# Substitution series of a nanobody designed against a DUF2551 protein

The target was a DUF2551 domain-containing protein from Euryarchaeota.

Target sequence: MRSPHEIKAVIEGRLRMYLSRDQTGVRHAMLKLFLKIKTLTIAKICELLNRRFKISYHSVAAMVGIIASRIGILHVMKNKEGTHSVYQIKEQYADLVAGIVGAV

Starting nanobody (VHH) sequence, numbered sequentially: EVQLVESGGGLVQAGGSLRLSCAASGFTFTDYYMYWYRQAPGKQRVVVASISIIGTATYSNSVKGRFTISRDNAKNTVYLQMNSLKPEDTAVYYCARLQHSRGTFRWHWGQGTQVTVSS

In silico complex, binder last:
Amino acid sequence: MRSPHEIKAVIEGRLRMYLSRDQTGVRHAMLKLFLKIKTLTIAKICELLNRRFKISYHSVAAMVGIIASRIGILHVMKNKEGTHSVYQIKEQYADLVAGIVGAV
Amino acid sequence: EVQLVESGGGLVQAGGSLRLSCAASGFTFTDYYMYWYRQAPGKQRVVVASISIIGTATYSNSVKGRFTISRDNAKNTVYLQMNSLKPEDTAVYYCARLQHSRGTFRWHWGQGTQVTVSS
């Protein structure tokens, strides 16, 4: 069984690998959105990122999927009507993400 | 209560070395990035170095190659080895930890330790 510290260390490694391949800065920008905005939909992320980047809805959805499942730092929830997913950074990992992306 | 206590500052000649220590308590030390900041007289507090929970270090350009941050998780202590010191390194050095709570970030600072580098 992994301790909370061991899990957090694994997540740091995943984030560093993910960001090491961020040639455009879009991966950093997406993670910064999750630090600033409590809950996000794919559509809202796409809207905000397209202010600086040219990125498709499908690419944003794929990136969010990686961050949620393979990196493991997002809660996935349903909106009030239950019609689509909303995403929120897990509180216990927010400071780790902030340190890695240099948001502070 | 979070406490960060710096030590090891002092007066040193240019070209000399100092080792700063920061003893941490009141939180799970191993779960947090640790930072060194400094504040020169009349200037804003600025980051010098950081160290991740897995030991990955970053440095400002002005200290890269001269300063080394490290941590000892068994002792809840973070260090800053400062070599090849210059008069412009003169500052109060602060140990720091960043905490996220309720969607906001909060810095926790130590009291600071004075480093004075004479020419």

Every structure and binding outcome described here was computed, not measured.

1. With T56Q in CDR2, the nanobody was predicted to bind far better than the starting design. Threonine and the longer glutamine both rested against target R16. In CDR1, binder D31 gained a hydrogen bond to target H5, while binder T30 stopped packing against that histidine. These modest differences did not readily explain so large a gain. The variant became the baseline.

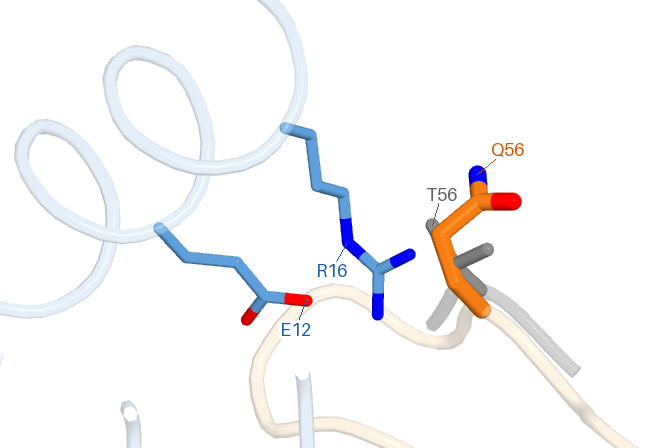
T56Q with target E12 and R16, showing the old side chain in gray, the new one in orange and target residues in blue. The close-ups each come from a single predicted structure, whose polar contacts are dashed; the description keeps to bonds found in a majority of the models.

2. Y32V and Y33V in CDR1, together with S52A in CDR2, were computed to be strongly unfavorable. In the baseline, binder Y32 lay against target D95, binder Y33 hydrogen-bonded to target R16 and covered L96, G99 and I100, and binder S52 hydrogen-bonded to target E12. The substitutions removed two rings and three hydroxyls, and no reliable binding mode emerged. The baseline was kept.

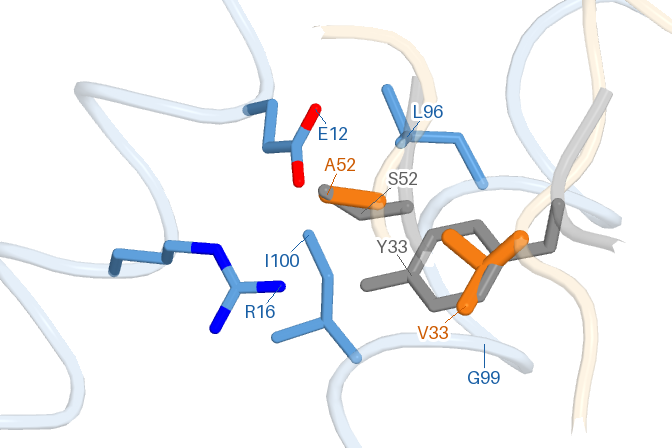
Y33V and S52A with target E12, R16, L96, G99 and I100.

3. After T30S in CDR1 and G103Y and F105I in CDR3, predicted affinity fell sharply. Binder S30 preserved the backbone hydrogen bond to target H5, and binder Y103 reached target K38. However, the phenylalanine at 105 had sat on target L35, A94 and A98, where isoleucine made no stable contact. Uncovering this nonpolar patch was a plausible cause, although it was not tested separately. None of the three was retained.

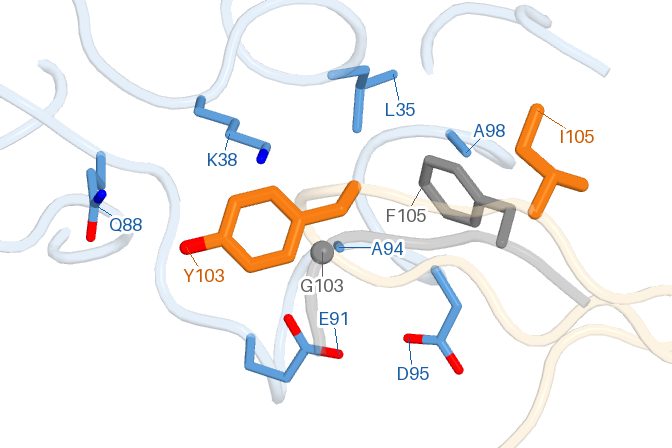
F105I and G103Y with target residues including L35, K38, A94 and A98.

4. Combining Y33T in CDR1, the reversion Q56T in CDR2 and H100Y in CDR3 gave a better predicted binder. At binder position 100, tyrosine exchanged histidine's hydrogen bond to target E91 for broader packing across target I89, E91 and A94. Binder T33 gave up the contacts of its predecessor, and binder T56 still leaned on target R16. The larger ring at 100 may have supplied the gain, but its effect was not isolated. All three substitutions entered the baseline.

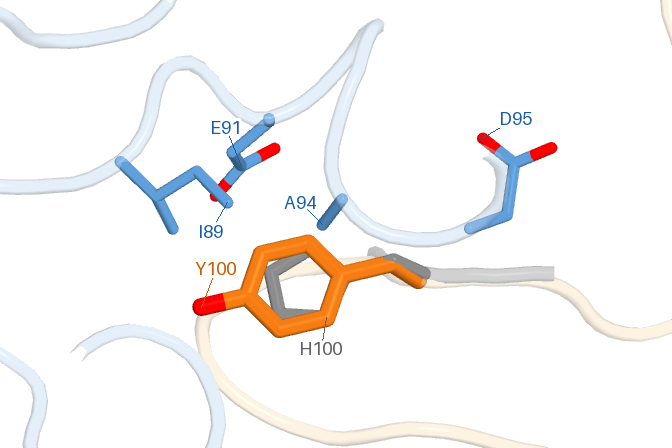
H100Y with target I89, E91, A94 and D95.

5. With Y35H in CDR1, S52T in CDR2 and F105I in CDR3, the modelled interface deteriorated greatly. The nanobody shifted, and its residue 35 moved from target V104 to A98. Binder T52 kept the hydrogen bond to target E12, but binder I105 touched only L35 of the target's nonpolar patch. Although binder T33 gained contacts with target D95, binder T30, Y32 and I53 lost theirs with target H5, D95 and A9, respectively. The rearrangement prevented blaming any one substitution, and the baseline stood.

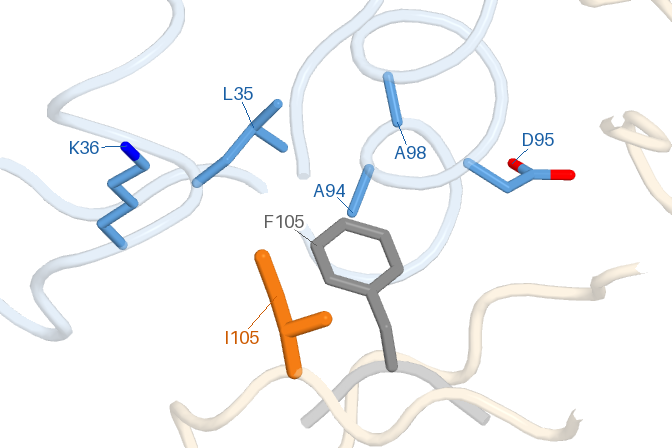
F105I with target L35, K36, A94, D95 and A98.

6. A variant carrying T30S and T33F in CDR1 and L98G in CDR3 was predicted to bind far worse. Binder S30 kept its backbone bond to target H5, and binder F33 added packing on target E12, L96, G99 and I100. Glycine at 98 lost leucine's contact with target V104, and binder F105 slid from target L35 and A94 toward D95. A more flexible CDR3 may have cost more than the new ring contributed. The variant was dropped.

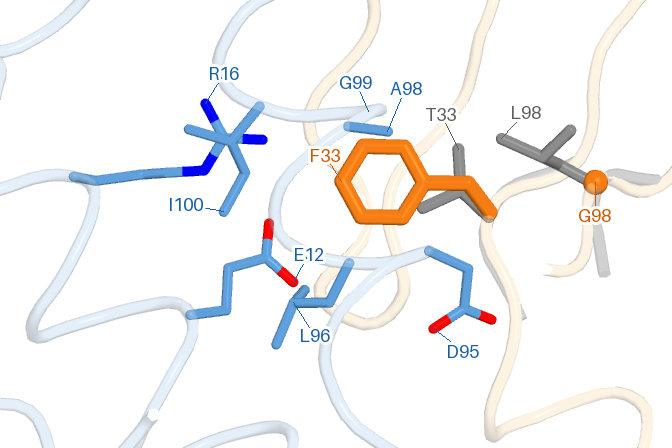
T33F and L98G with target residues including E12, D95, L96, G99 and I100.

7. The CDR3 substitutions L98Q, F105W and W107I produced a poorer predicted binder. Binder Q98 and W105 formed hydrogen bonds to the target backbone at V104 and L35, respectively, and the indole covered more surface than phenylalanine had. Against this, binder I107 only grazed target V104, on which tryptophan had rested. In CDR2, binder I53 lost target A9, and binder I54 lost its backbone bond to target E12. The losses apparently outweighed the additions, so the baseline remained.

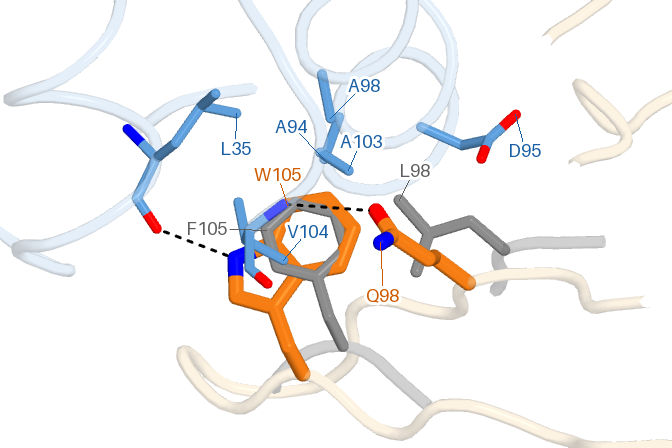
F105W and L98Q with target L35, A94, D95, A98, A103 and V104.

8. T30Y and D31N in CDR1, made with L98K in CDR3, were computed to be highly unfavorable. Binder Y30 added packing against target H5, whereas binder N31 lost aspartate's hydrogen bond to that histidine and its negative charge near target K8. Binder K98 lay on target A98 instead of V104, and binder W107 also left V104. Either the altered polar pairing or the reduced hydrophobic cover could have been responsible. Nothing was carried forward.

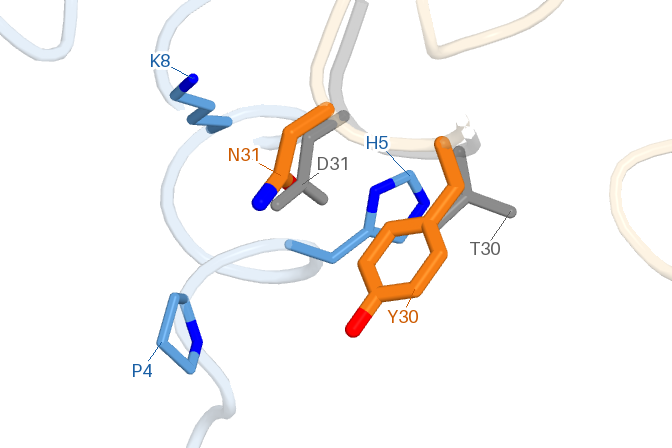
D31N and T30Y with target P4, H5 and K8.

9. When T30I in CDR1, A57T in CDR2 and Y100F in CDR3 were introduced, predicted affinity rose. Binder I30 kept the backbone hydrogen bond to target H5 and also packed against that residue. Binder position 57 had no persistent target contact before or after. Binder F100, lacking the hydroxyl, no longer reached target I89 but stayed on E91 and A94. The added nonpolar contact at 30 was a possible source of the gain, and all three substitutions joined the baseline.

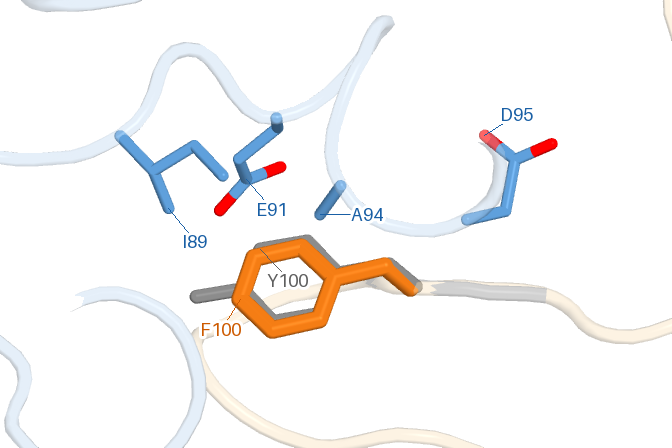
Y100F with target I89, E91, A94 and D95.

10. Y32K in CDR1, S52R in CDR2 and R102E in CDR3 yielded a much poorer predicted binder. Lysine at 32 replaced a ring resting on target D95 and brought a positive charge close to target K8, probably causing repulsion. Binder R52 lay against target E12 without serine's hydrogen bond, although binder T56 gained one to that glutamate. Binder residue 102 only brushed target E91 in either form. The baseline was unchanged.

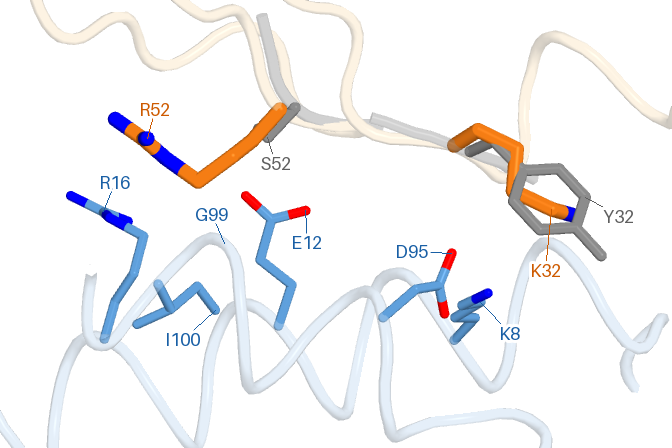
S52R and Y32K with target residues including K8, E12, R16 and D95.

11. The single CDR3 substitution F100Y left predicted affinity about the same. Tyrosine regained the contact with target I89 while keeping those with E91 and A94. This suggested that the shared aromatic ring mattered more than the hydroxyl, and that the gain in round 9 came from T30I, A57T or both. Phenylalanine stayed in the baseline.

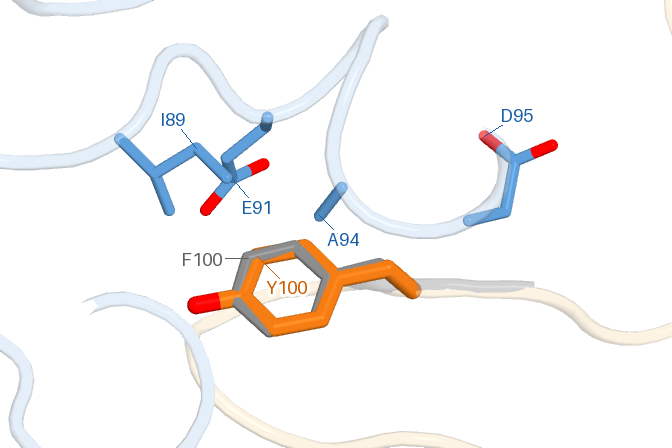
F100Y with target I89, E91, A94 and D95.

12. With D31N in CDR1 and F100N and F105I in CDR3, the design was predicted to bind much worse. It could not be placed on the target with confidence, so its new contacts were unknown. The substitutions neutralized the aspartate bonded to target H5 and removed both rings flanking target A94, which had also covered E91, L35 and A98. Smaller side chains probably could not span that surface. The variant was set aside.

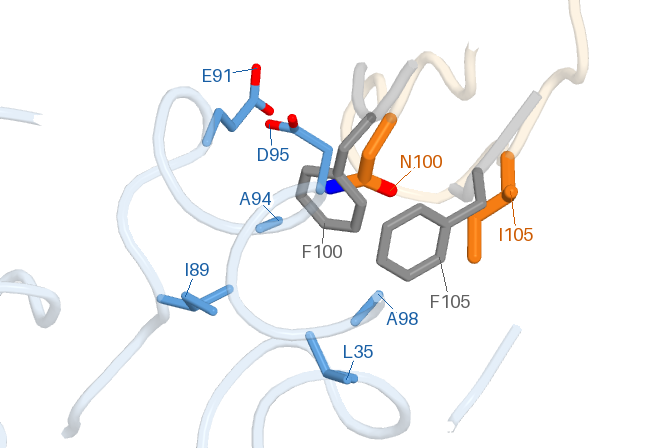
F100N and F105I laid onto the baseline pose, with target residues including L35, E91, A94 and A98.

13. W107Y alone, in CDR3, was computed to be unfavorable. Tryptophan had packed against target V104, a loop residue at the end of the chain, whereas tyrosine scarcely reached it. An aromatic ring as such seemed insufficient here, with the broader indole better able to cover the valine. Binder W107 was retained.

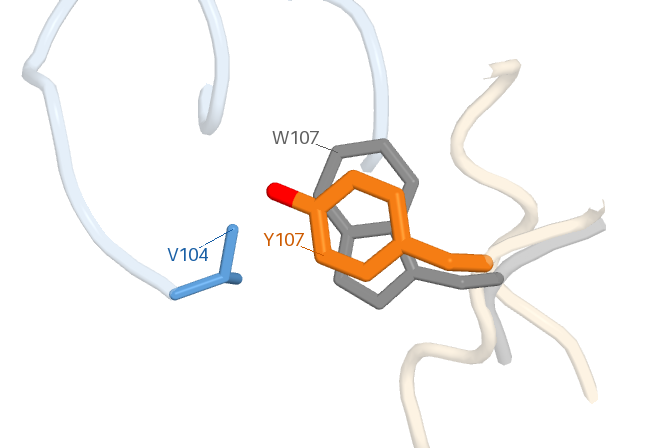
W107Y with target V104.

14. Following F105Y in CDR3, predicted affinity fell steeply. Tyrosine occupied the same target patch of L35, A94 and A98 as phenylalanine, so the contacts did not explain the result. One possibility was the cost of stripping water from a hydroxyl in a nonpolar site that offered it no partner. The baseline kept F105.

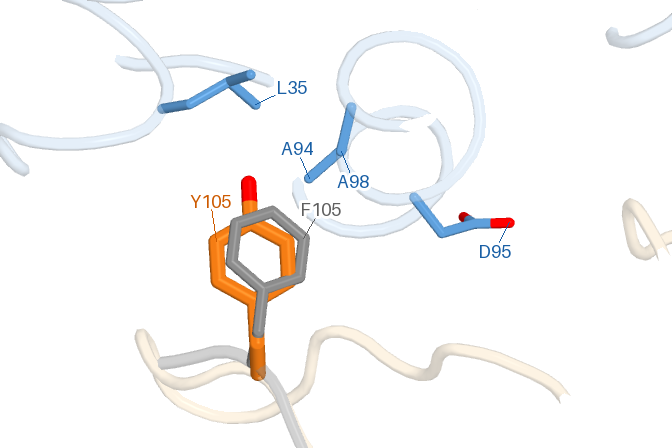
F105Y with target L35, A94, D95 and A98.

15. D31F in CDR1, combined with F100S and F105M in CDR3, made a far poorer predicted binder. No dependable complex was obtained. Phenylalanine at 31 could not supply aspartate's side-chain hydrogen bond to target H5, and a small serine and a flexible methionine were unlikely to replace the flat rings around target A94. The same positions had changed together in round 12, so their individual shares remained unresolved. None was adopted.

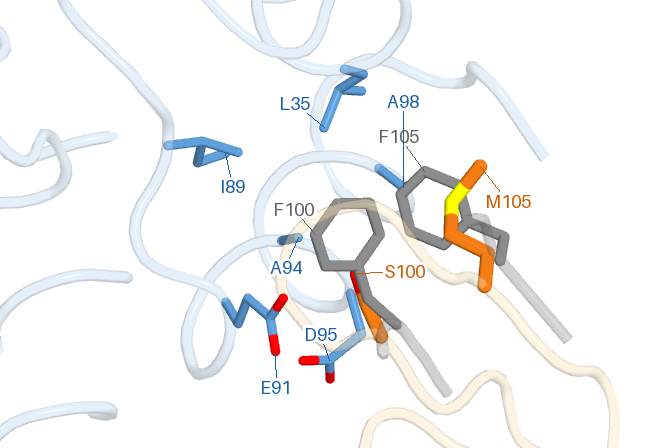
F105M and F100S laid onto the baseline pose, with target residues including L35, E91, A94 and A98.

16. I30M and Y35G in CDR1, with S52D in CDR2, were computed to be very unfavorable. The variant's position on the target was uncertain. In the baseline, binder I30 contacted target H5, binder Y35 rested on target V104, and binder S52 hydrogen-bonded to target E12. Glycine removed the ring at 35, and aspartate at 52 would be expected to repel the glutamate. The baseline was preserved.

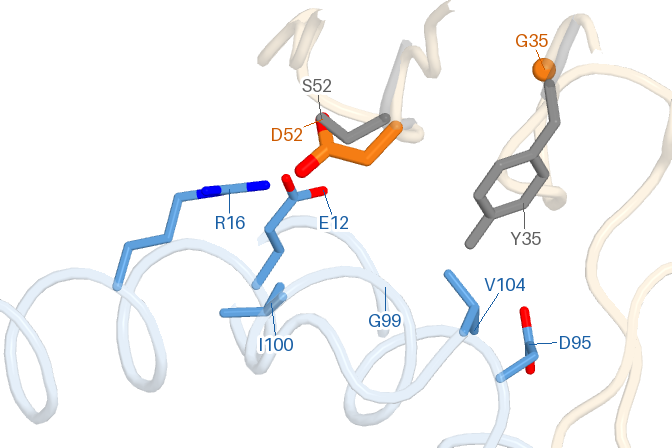
S52D and Y35G laid onto the baseline pose, with target residues including E12, R16 and V104.

17. With S52K alone in CDR2, the modelled interface deteriorated severely. Although lysine's charge complemented target E12, to which serine had hydrogen-bonded, no convincing binding mode was found. The site probably favored a small, well-placed hydroxyl over a long cationic side chain, consistent with the arginine variant in round 10. The substitution was not kept.

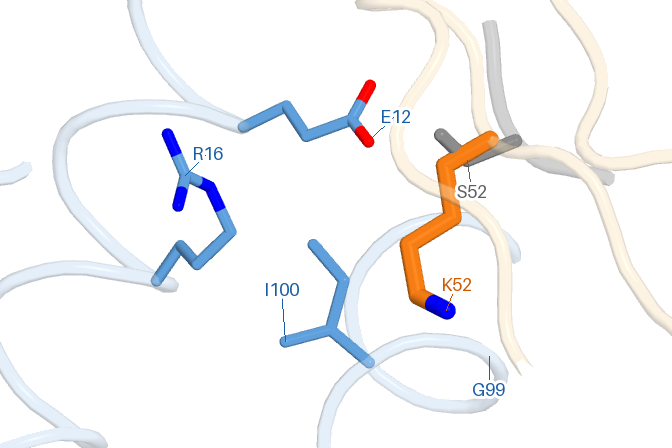
S52K with target E12, R16, G99 and I100.

The best design overall came from round 9. It differed from the start by T30I, Y33T, A57T and H100F, had a confidently modelled interface and was predicted to bind far better than the starting nanobody.

Final sequence: EVQLVESGGGLVQAGGSLRLSCAASGFTFIDYTMYWYRQAPGKQRVVVASISIIGTTTYSNSVKGRFTISRDNAKNTVYLQMNSLKPEDTAVYYCARLQFSRGTFRWHWGQGTQVTVSS

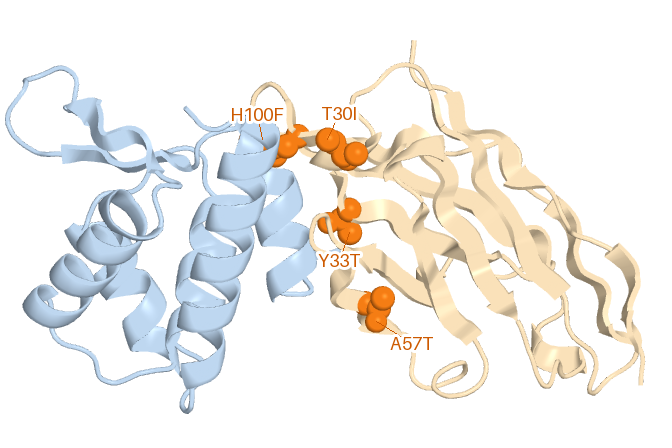
The final complex, with the target in pale blue, the binder in pale orange and side chains that differ from the start as orange spheres.

On one side of the site, the predictions favored large, mostly nonpolar rings in CDR3. Binder position 105 did best with phenylalanine over target L35, A94 and A98, where even an added hydroxyl was costly. Binder position 100 accepted phenylalanine or tyrosine against target E91 and A94, and position 107 preferred tryptophan against target V104. Binder Y35 also covered V104, while binder Y32 and L98 lay on target D95 in the final model. Every variant replacing one of those three fared worse, though always alongside other substitutions.

On the other side, the predictions favored a small serine at binder position 52, hydrogen-bonded to target E12, with binder I53 and I54 packed along the same helix. The best design also placed aspartate at 31 beside target H5 and K8, and isoleucine at 30 against H5, although neither was tested alone. Binder position 33 did not need a ring. At 56, next to target R16, glutamine was strongly favored in the starting design but was not tried in the final one. The predictions argued against shrinking the CDR3 rings, adding a hydroxyl at 105, placing a long or charged side chain at 52 and, more tentatively, bringing positive charge near target K8.